# Fitting a minibinder to an acidic patch on Haloarcula dUTPase

A valine sits on a loop among glutamates, a small greasy spot in a negatively charged landscape. It belongs to our target, deoxyuridine 5'-triphosphate nucleotidohydrolase (dUTPase) from Haloarcula.

The target sequence: MFKSGQFVASKLDGLRETQVQPNGVDLTLGAVYEQVEPGRIERGGKTIGEREECVAEDGVYHIDPGGYVVEYADRVVIPEGHVGFLYPRSSLLRNSCMLDTAVWDAGYEGRGEGLLEVHHPIELETGARIAQLVLAEAAHEGTYEGSYQHENLD

The starting binder, 68 residues long: PDWVAIFRAMNLEELEAAVRAFVAAGNRDPDEYKAFKRALRKAHERTEDPEDKKVIERLYRMLWEYAQ

Backbone model:
């Protein structure tokens, strides 16, 4: 059962009213990064390639075509008994951008990250709504114990 | 030439002049463009003065607009 936007909002803090949607909550842009070194994925480990934050002017990023890692400004909590999915807002799609995400496991807490594919130049303002988080009731065994638990919460 | 190394060695005044000269010349070399973007990012990270940060931010936007 996918939950209402009010249910999703009740699990998060510091939202503006405009972020609450009928079926989920819009997450906002915190930061944009570009990879500058290769990464490595192994059977028993991983290395995330070094990245540099892009430059914003008065909170606005001016972005060339390419691949980017975005950090969401919002703290997300995935409650037990649920799984999270994040989809791009249509305004990104309509501007030739895609926002890709992994599955968000029950028990995850953090300011998450996603892949932003930019196929045509775009400006993105910090704090703009770029994605929508939806929650579904789901069976699970155990909770999130991955490397990114509590990421970006400093 | 190793444009990344060359531009990263510049102080802010030198970097600003180099970016403006690149644009004024109509230069479209993609390697120089990427190197300027990276040099401006590094300058922004290490600069503490808010007014100098704003200069770097404006140069970055100007460079991006030029590339359009």
């Amino acid at each position: 059962m996918f939950k209402s936007g009010q249910f999703v909002a009740s699990k998060l803090d510091g939202l503006r009213e405009t972020q609450v949607q009928p079926n989920g909550v819009d997450l906002t842009l915190g930061a944009v990064y570009e990879q500058v070194e290769p990464g490595r994925i192994e059977r028993g480990g991983k290395t995330i390639g070094e990245r540099e934050e892009c430059v914003a002017e008065d909170g606005v990023y001016h972005i060339d075509p390419g691949g980017y890692v975005v950090e969401y400004a919002d703290r997300v909590v995935i409650p037990e008994g649920h799984v999270g999915f994040l989809y791009p807002r249509s305004s990104l799609l309509r501007n030739s951008c895609m926002l890709d995400t992994a599955v968000w496991d029950a028990g995850y807490e953090g300011r998450g990250e996603g892949l932003l594919e930019v196929h045509h130049p775009i400006e993105l303002e910090t704090g703009a709504r770029i994605a929508q988080l939806v929650l579904a009731e789901a069976a699970h065994e155990g909770t999130y114990e991955g490397s990114y638990q509590h990421e970006n919460l400093d | 030439p190793d444009w990344v190394a060359i531009f990263r060695a510049m102080n802010l005044e030198e970097l600003e002049a180099a970016v403006r000269a690149f644009v004024a010349a109509g230069n479209r070399d993609p390697d120089e463009y990427k190197a300027f973007k990276r040099a401006l990012r590094k300058a922004h990270e290490r600069t503490e003065d808010p007014e100098d940060k704003k200069v770097i931010e404006r140069l970055y936007r100007m460079l991006w607009e030029y590339a359009q």

Every structure here is computed, and every verdict on binding comes from a prediction rather than a measurement.

That valine is target V55. The binder's third helix faces it and target E34 and E52, while the fourth reaches across target E57, H62 and P121. Each design edits the current lead, initially the starting binder, and is compared with it. Edits always refer to binder residues.

## The valine and the acids around it

What happens with H44→S and Y60→I? Predicted affinity decreases. Both original rings rest against target V55. Isoleucine keeps that contact, but serine hardly reaches, and binder E57 also slips off the valine. Thinner cover for this hydrophobic spot may be the cost.

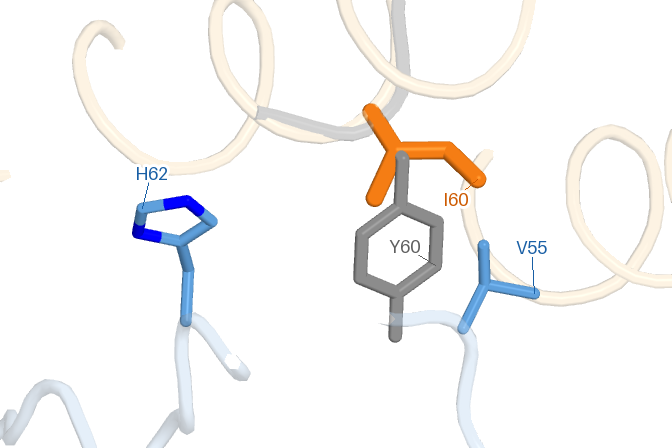
Y60→I beside target V55 and H62, with the old side chain gray, the new one orange and target residues blue. Here and below, any dashes link polar atoms that lie close in one sampled model; the text goes by what most predictions agree on, which may be fewer bonds.

How about E45→P with R61→P? The predicted effect is negative. Position 45 gives up only a faint contact with target E52. Proline at 61 still touches target E57 and H62 but cannot make arginine's salt bridge to E57. Prolines also lack a backbone NH, so both helices may suffer.

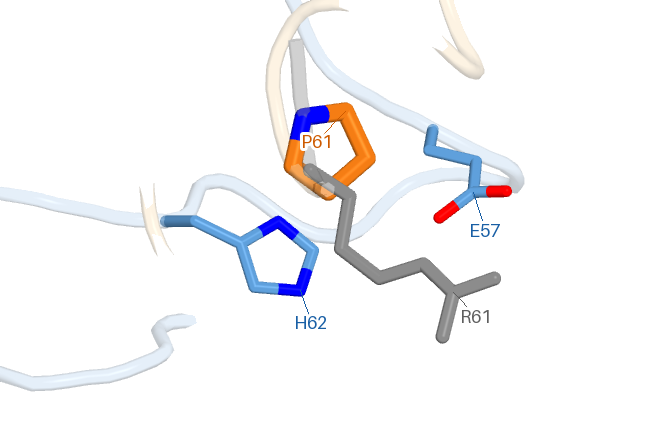
R61→P with target E57 and H62.

What do R38→E and R41→E do? They bring a large predicted loss. Binder R38 pairs with target E52, and R41 with target E34 and E52. The glutamates erase those salt bridges, and E41 puts negative charge beside both acids, making repulsion a likely cause.

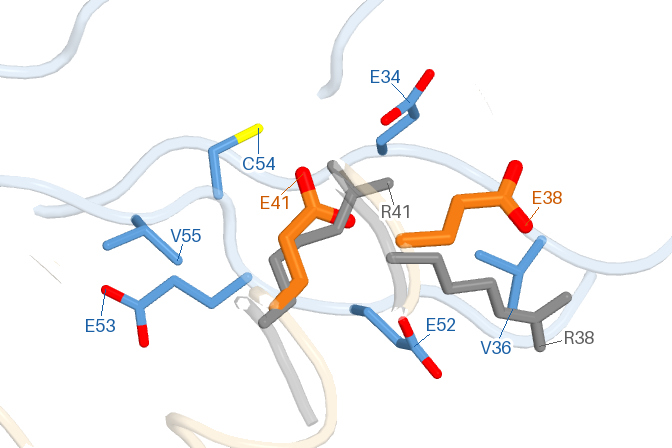
R41→E and R38→E near target E34, V36, E52 and V55.

And R41→Q, E45→N and E57→A together? Predicted affinity increases, and this becomes the current lead. Glutamine trades arginine's salt bridges for hydrogen bonds to the backbone of target E52 and E53, while staying against V55. The other edits remove acids, one near target E52 and one near target D58. Easing repulsion plausibly helps, though no edit can take the credit alone.

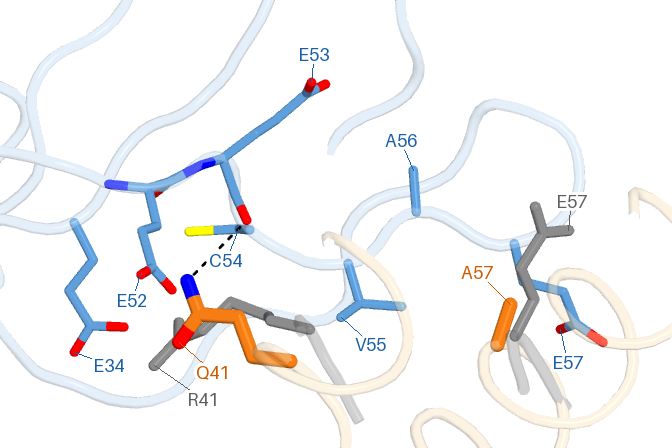
R41→Q and E57→A along target E52 through E57, with E34 also drawn.

Where do R38→Y, L40→A and Y60→K take us? To a predicted loss. Tyrosine at 38 exchanges contacts with target V36 and E52 for a hydrogen bond to E34. Lysine at 60 stays on target V55 and bonds to the H62 backbone, while position 40 remains marginal. Binder Q41 loses its bonds to the target backbone, so the new contacts may not repay the old.

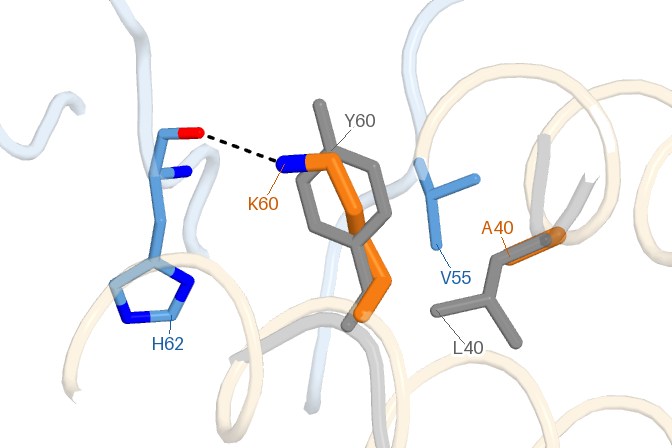
Y60→K and L40→A near target V55 and H62.

## The rim of the valine loop

What comes of H44→Y and Y66→H? A predicted gain, and both edits carry forward. Like histidine, tyrosine at 44 lies against target V55, but it also hydrogen-bonds to the backbone of target A56. Position 66 has no steady target contact either way, making Y44 the likelier contributor.

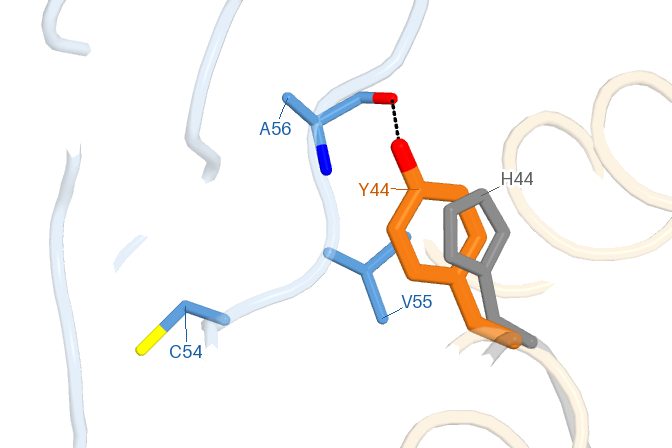
H44→Y beside target C54, V55 and A56.

Does anything change with K42→R and R58→K? The predicted effect is positive, giving a new current lead. Yet position 42 loses its salt bridge to target E52, and position 58 only grazes target E57 before and after. Binder Q41 and N45 now settle against target E52, which might help, but the edited residues' own contacts do not explain the gain.

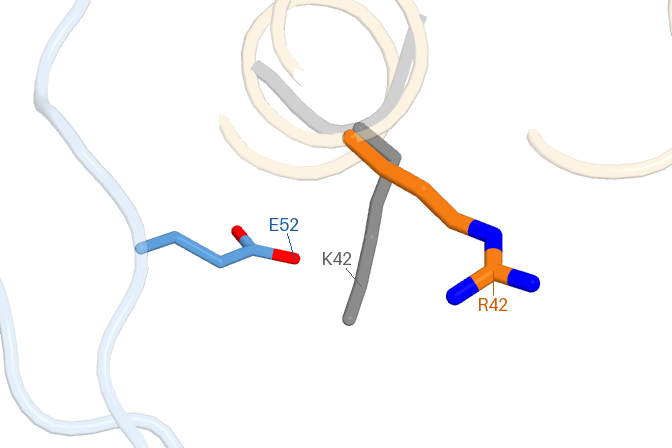
K42→R next to target E52.

## Where the two helices meet the target

How do A57→L and R61→G fare? Predicted affinity decreases sharply. Leucine merely brushes the target loop, where alanine sat against target E57. Glycine gives up arginine's salt bridge to that glutamate and its contact with target H62. Binder W64 also loses its hydrogen bonds to target I63 and D64, suggesting a disturbance along the fourth helix.

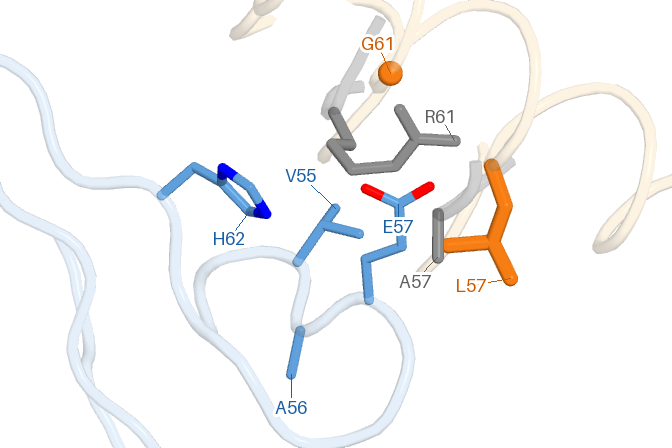
A57→L and R61→G with target V55, A56, E57 and H62.

What about N45→M and A57→S? The result is a large predicted loss. Asparagine touches target E52 and hydrogen-bonds to the E53 backbone, whereas methionine only leans on E53. Serine keeps alanine's contact with target E57. Binder Q41 shifts its bond from target E52 to the E53 backbone, so a disrupted polar network is one possible explanation.

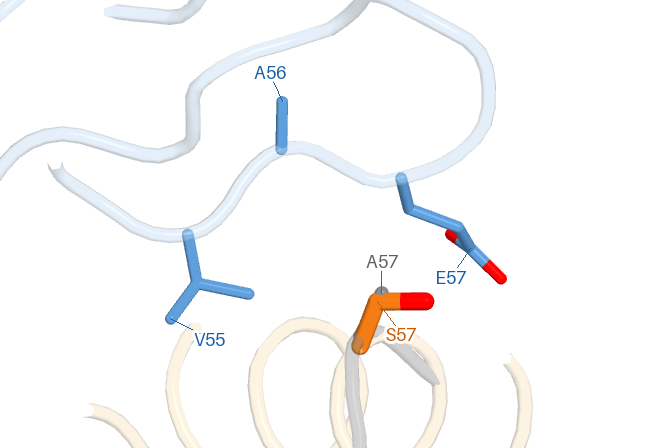
A57→S beside target V55, A56 and E57.

What follows from R61→Q and Q68→F? The predicted effect is strongly negative. Phenylalanine extends the binder tail's contact from target P121 to D64 and P65. Glutamine at 61, however, keeps only target H62 and lets go of E57. The extra surface at the tail apparently cannot make up for changes elsewhere.

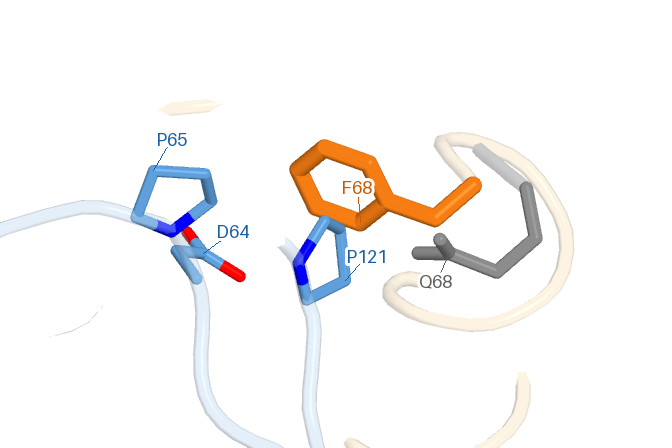
Q68→F with target D64, P65 and P121.

How does the interface take L40→E and N45→K? Predicted affinity falls steeply. Position 40 still only skims target V55. Lysine might seem suited to an acidic patch, but it scarcely reaches target E52 and drops asparagine's bond to the E53 backbone. Binder Q41 loses hold of target E52 too. A well-placed hydrogen bond may matter more here than charge.

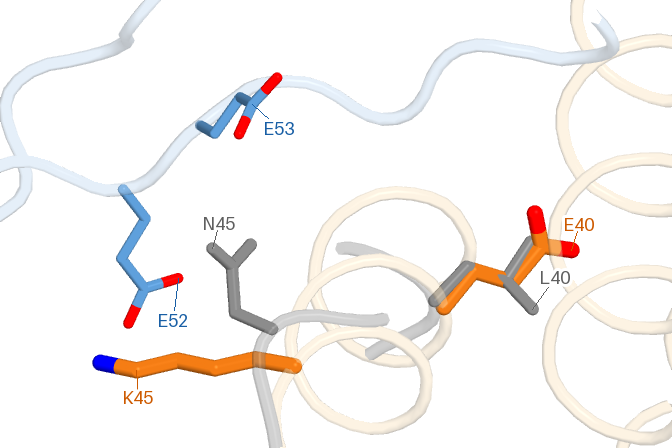
N45→K and L40→E near target E52 and E53.

What is the effect of Y44→I with R61→M? A large predicted loss. Isoleucine still meets target V55, and methionine still lies along target E57 and H62. Missing are tyrosine's bond to the target A56 backbone and arginine's salt bridge, which suggests that hydrophobic contact alone is not enough.

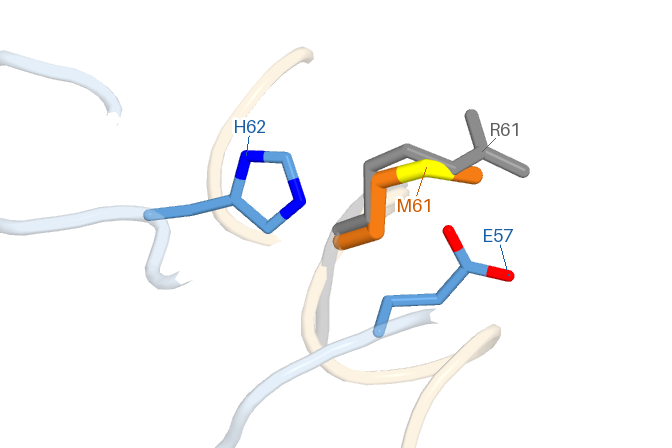
R61→M against target E57 and H62.

## Rings and polar tips along the site

What if the edits are Y44→F and W64→Y? Predicted affinity decreases substantially. Phenylalanine covers target V55 but has no hydroxyl to offer the A56 backbone. Tyrosine at 64 occupies tryptophan's spot among target H62, I63, P121 and E123, but replaces hydrogen bonds to target I63 and D64 with one to the I122 backbone. Either change could be responsible.

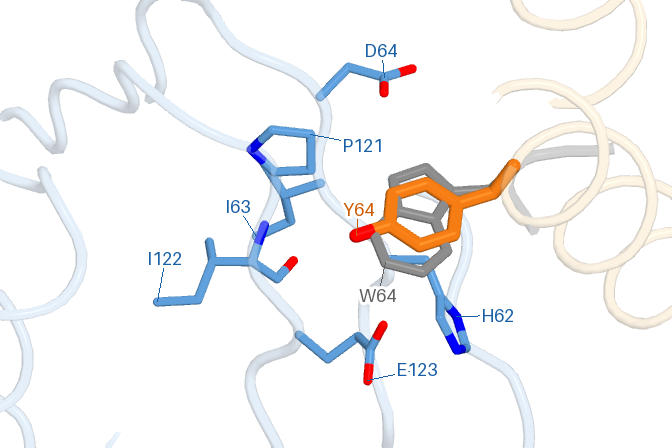
W64→Y among target H62, I63, D64, P121, I122 and E123.

How do Q41→R and A57→K play out? The predicted effect is heavily negative. Arginine restores the salt bridges to target E34 and E52 but leaves V55, and lysine touches target E57 without forming a bridge. Meanwhile binder R61 loses target H62, and binder W64 loses its hydrogen bonds. The longer side chains may push the binder out of position.

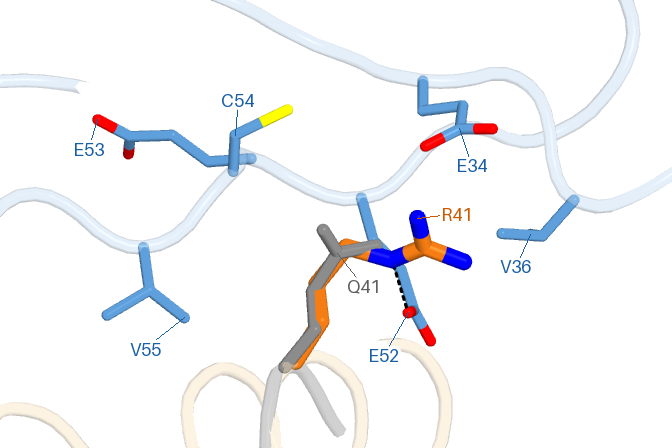
Q41→R with target E34, V36 and E52 through V55.

And Q41→M paired with Y60→P? This gives a large predicted loss. Methionine spreads over target E34 and E52 through V55 but cannot reproduce glutamine's hydrogen bond to E52. Proline keeps tyrosine's contact with target V55, though it may strain the fourth helix, where binder W64 loses its bond to target D64.

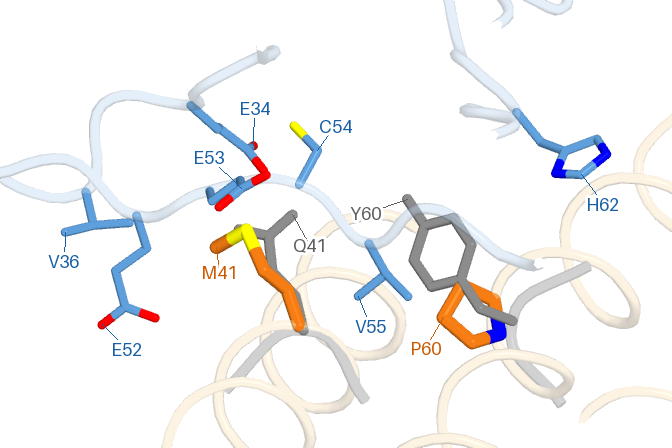
Q41→M and Y60→P near target E34, E52, V55 and H62.

What results from V19→T and Y44→H? Predicted affinity decreases. Position 19, on the second helix, has no steady target contact. Histidine stays on target V55 without bonding to the A56 backbone, and binder R42 regains a salt bridge to target E52 as Q41 and N45 ease away from it. This supports a role for tyrosine's hydroxyl, although the distant edit could affect the fold.

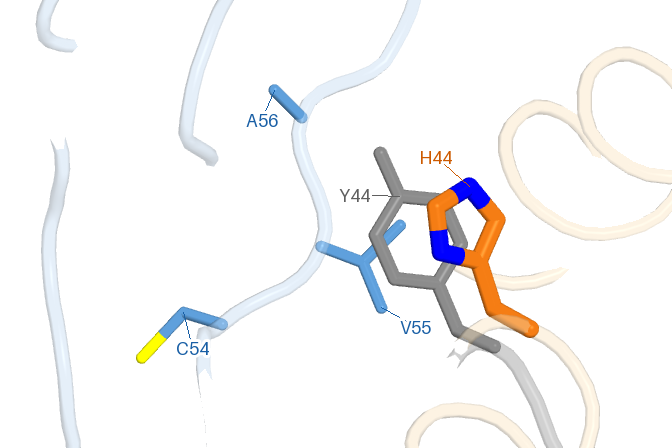
Y44→H beside target C54, V55 and A56.

What do K37→H, Y44→F and R61→K add up to? A large predicted loss. Position 37 swaps a salt bridge with target D64 for a hydrogen bond to target E34, and position 44 again loses its bond to the target A56 backbone. Lysine at 61 preserves arginine's contacts, salt bridge included, so the contacts point more toward the other two edits.

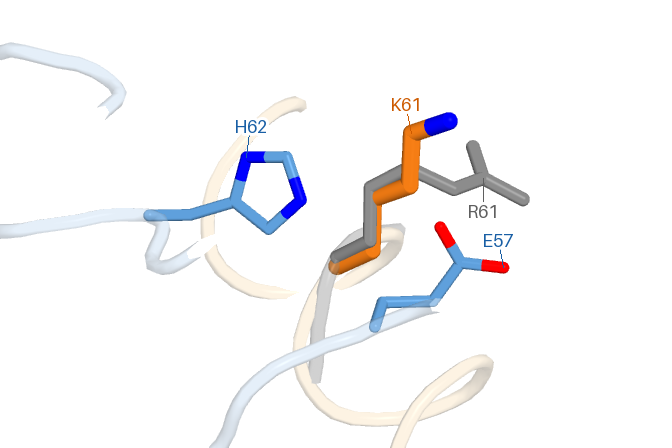
R61→K with target E57 and H62.

## The whole interface

The best design overall is the lead produced by K42→R and R58→K, which also carries R41→Q, E45→N, E57→A, H44→Y and Y66→H. Its predicted affinity is far above the starting binder's, and its interface is modelled with confidence.

Its sequence: PDWVAIFRAMNLEELEAAVRAFVAAGNRDPDEYKAFKRALQRAYNRTEDPEDKKVIAKLYRMLWEHAQ

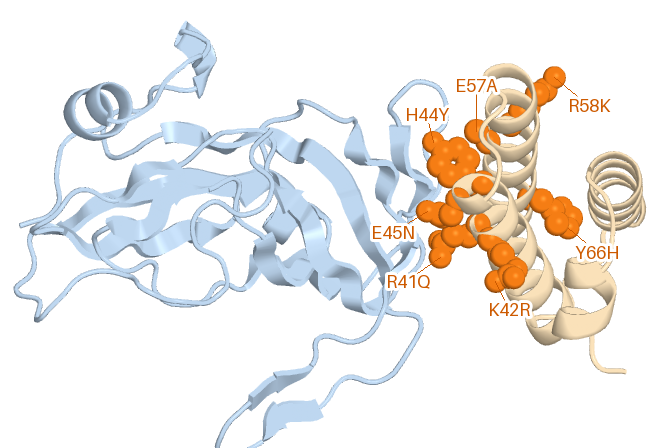
The final complex, with the target pale blue, the binder pale orange and side chains that differ from the start shown as orange spheres.

What does this target want? Because edits always came in groups, individual preferences remain inferences. The predictions favor covering target V55 with tyrosines at binder positions 44 and 60, with the hydroxyl at 44 reaching the target A56 backbone. Beside target E52 and E53, they favor the neutral amides Q41 and N45, and at binder position 57 a small alanine.

They also favor keeping binder K37 and Y33 on target D64, a long positive side chain at 61 against target E57, and tryptophan at 64 among target H62, I63, P121 and E123. The predictions disfavor acids facing the target's acids, proline or glycine within the contacting helices, and hydrophobic replacements that discard a hydrogen bond. Even on this acidic surface, they do not reliably reward more positive charge.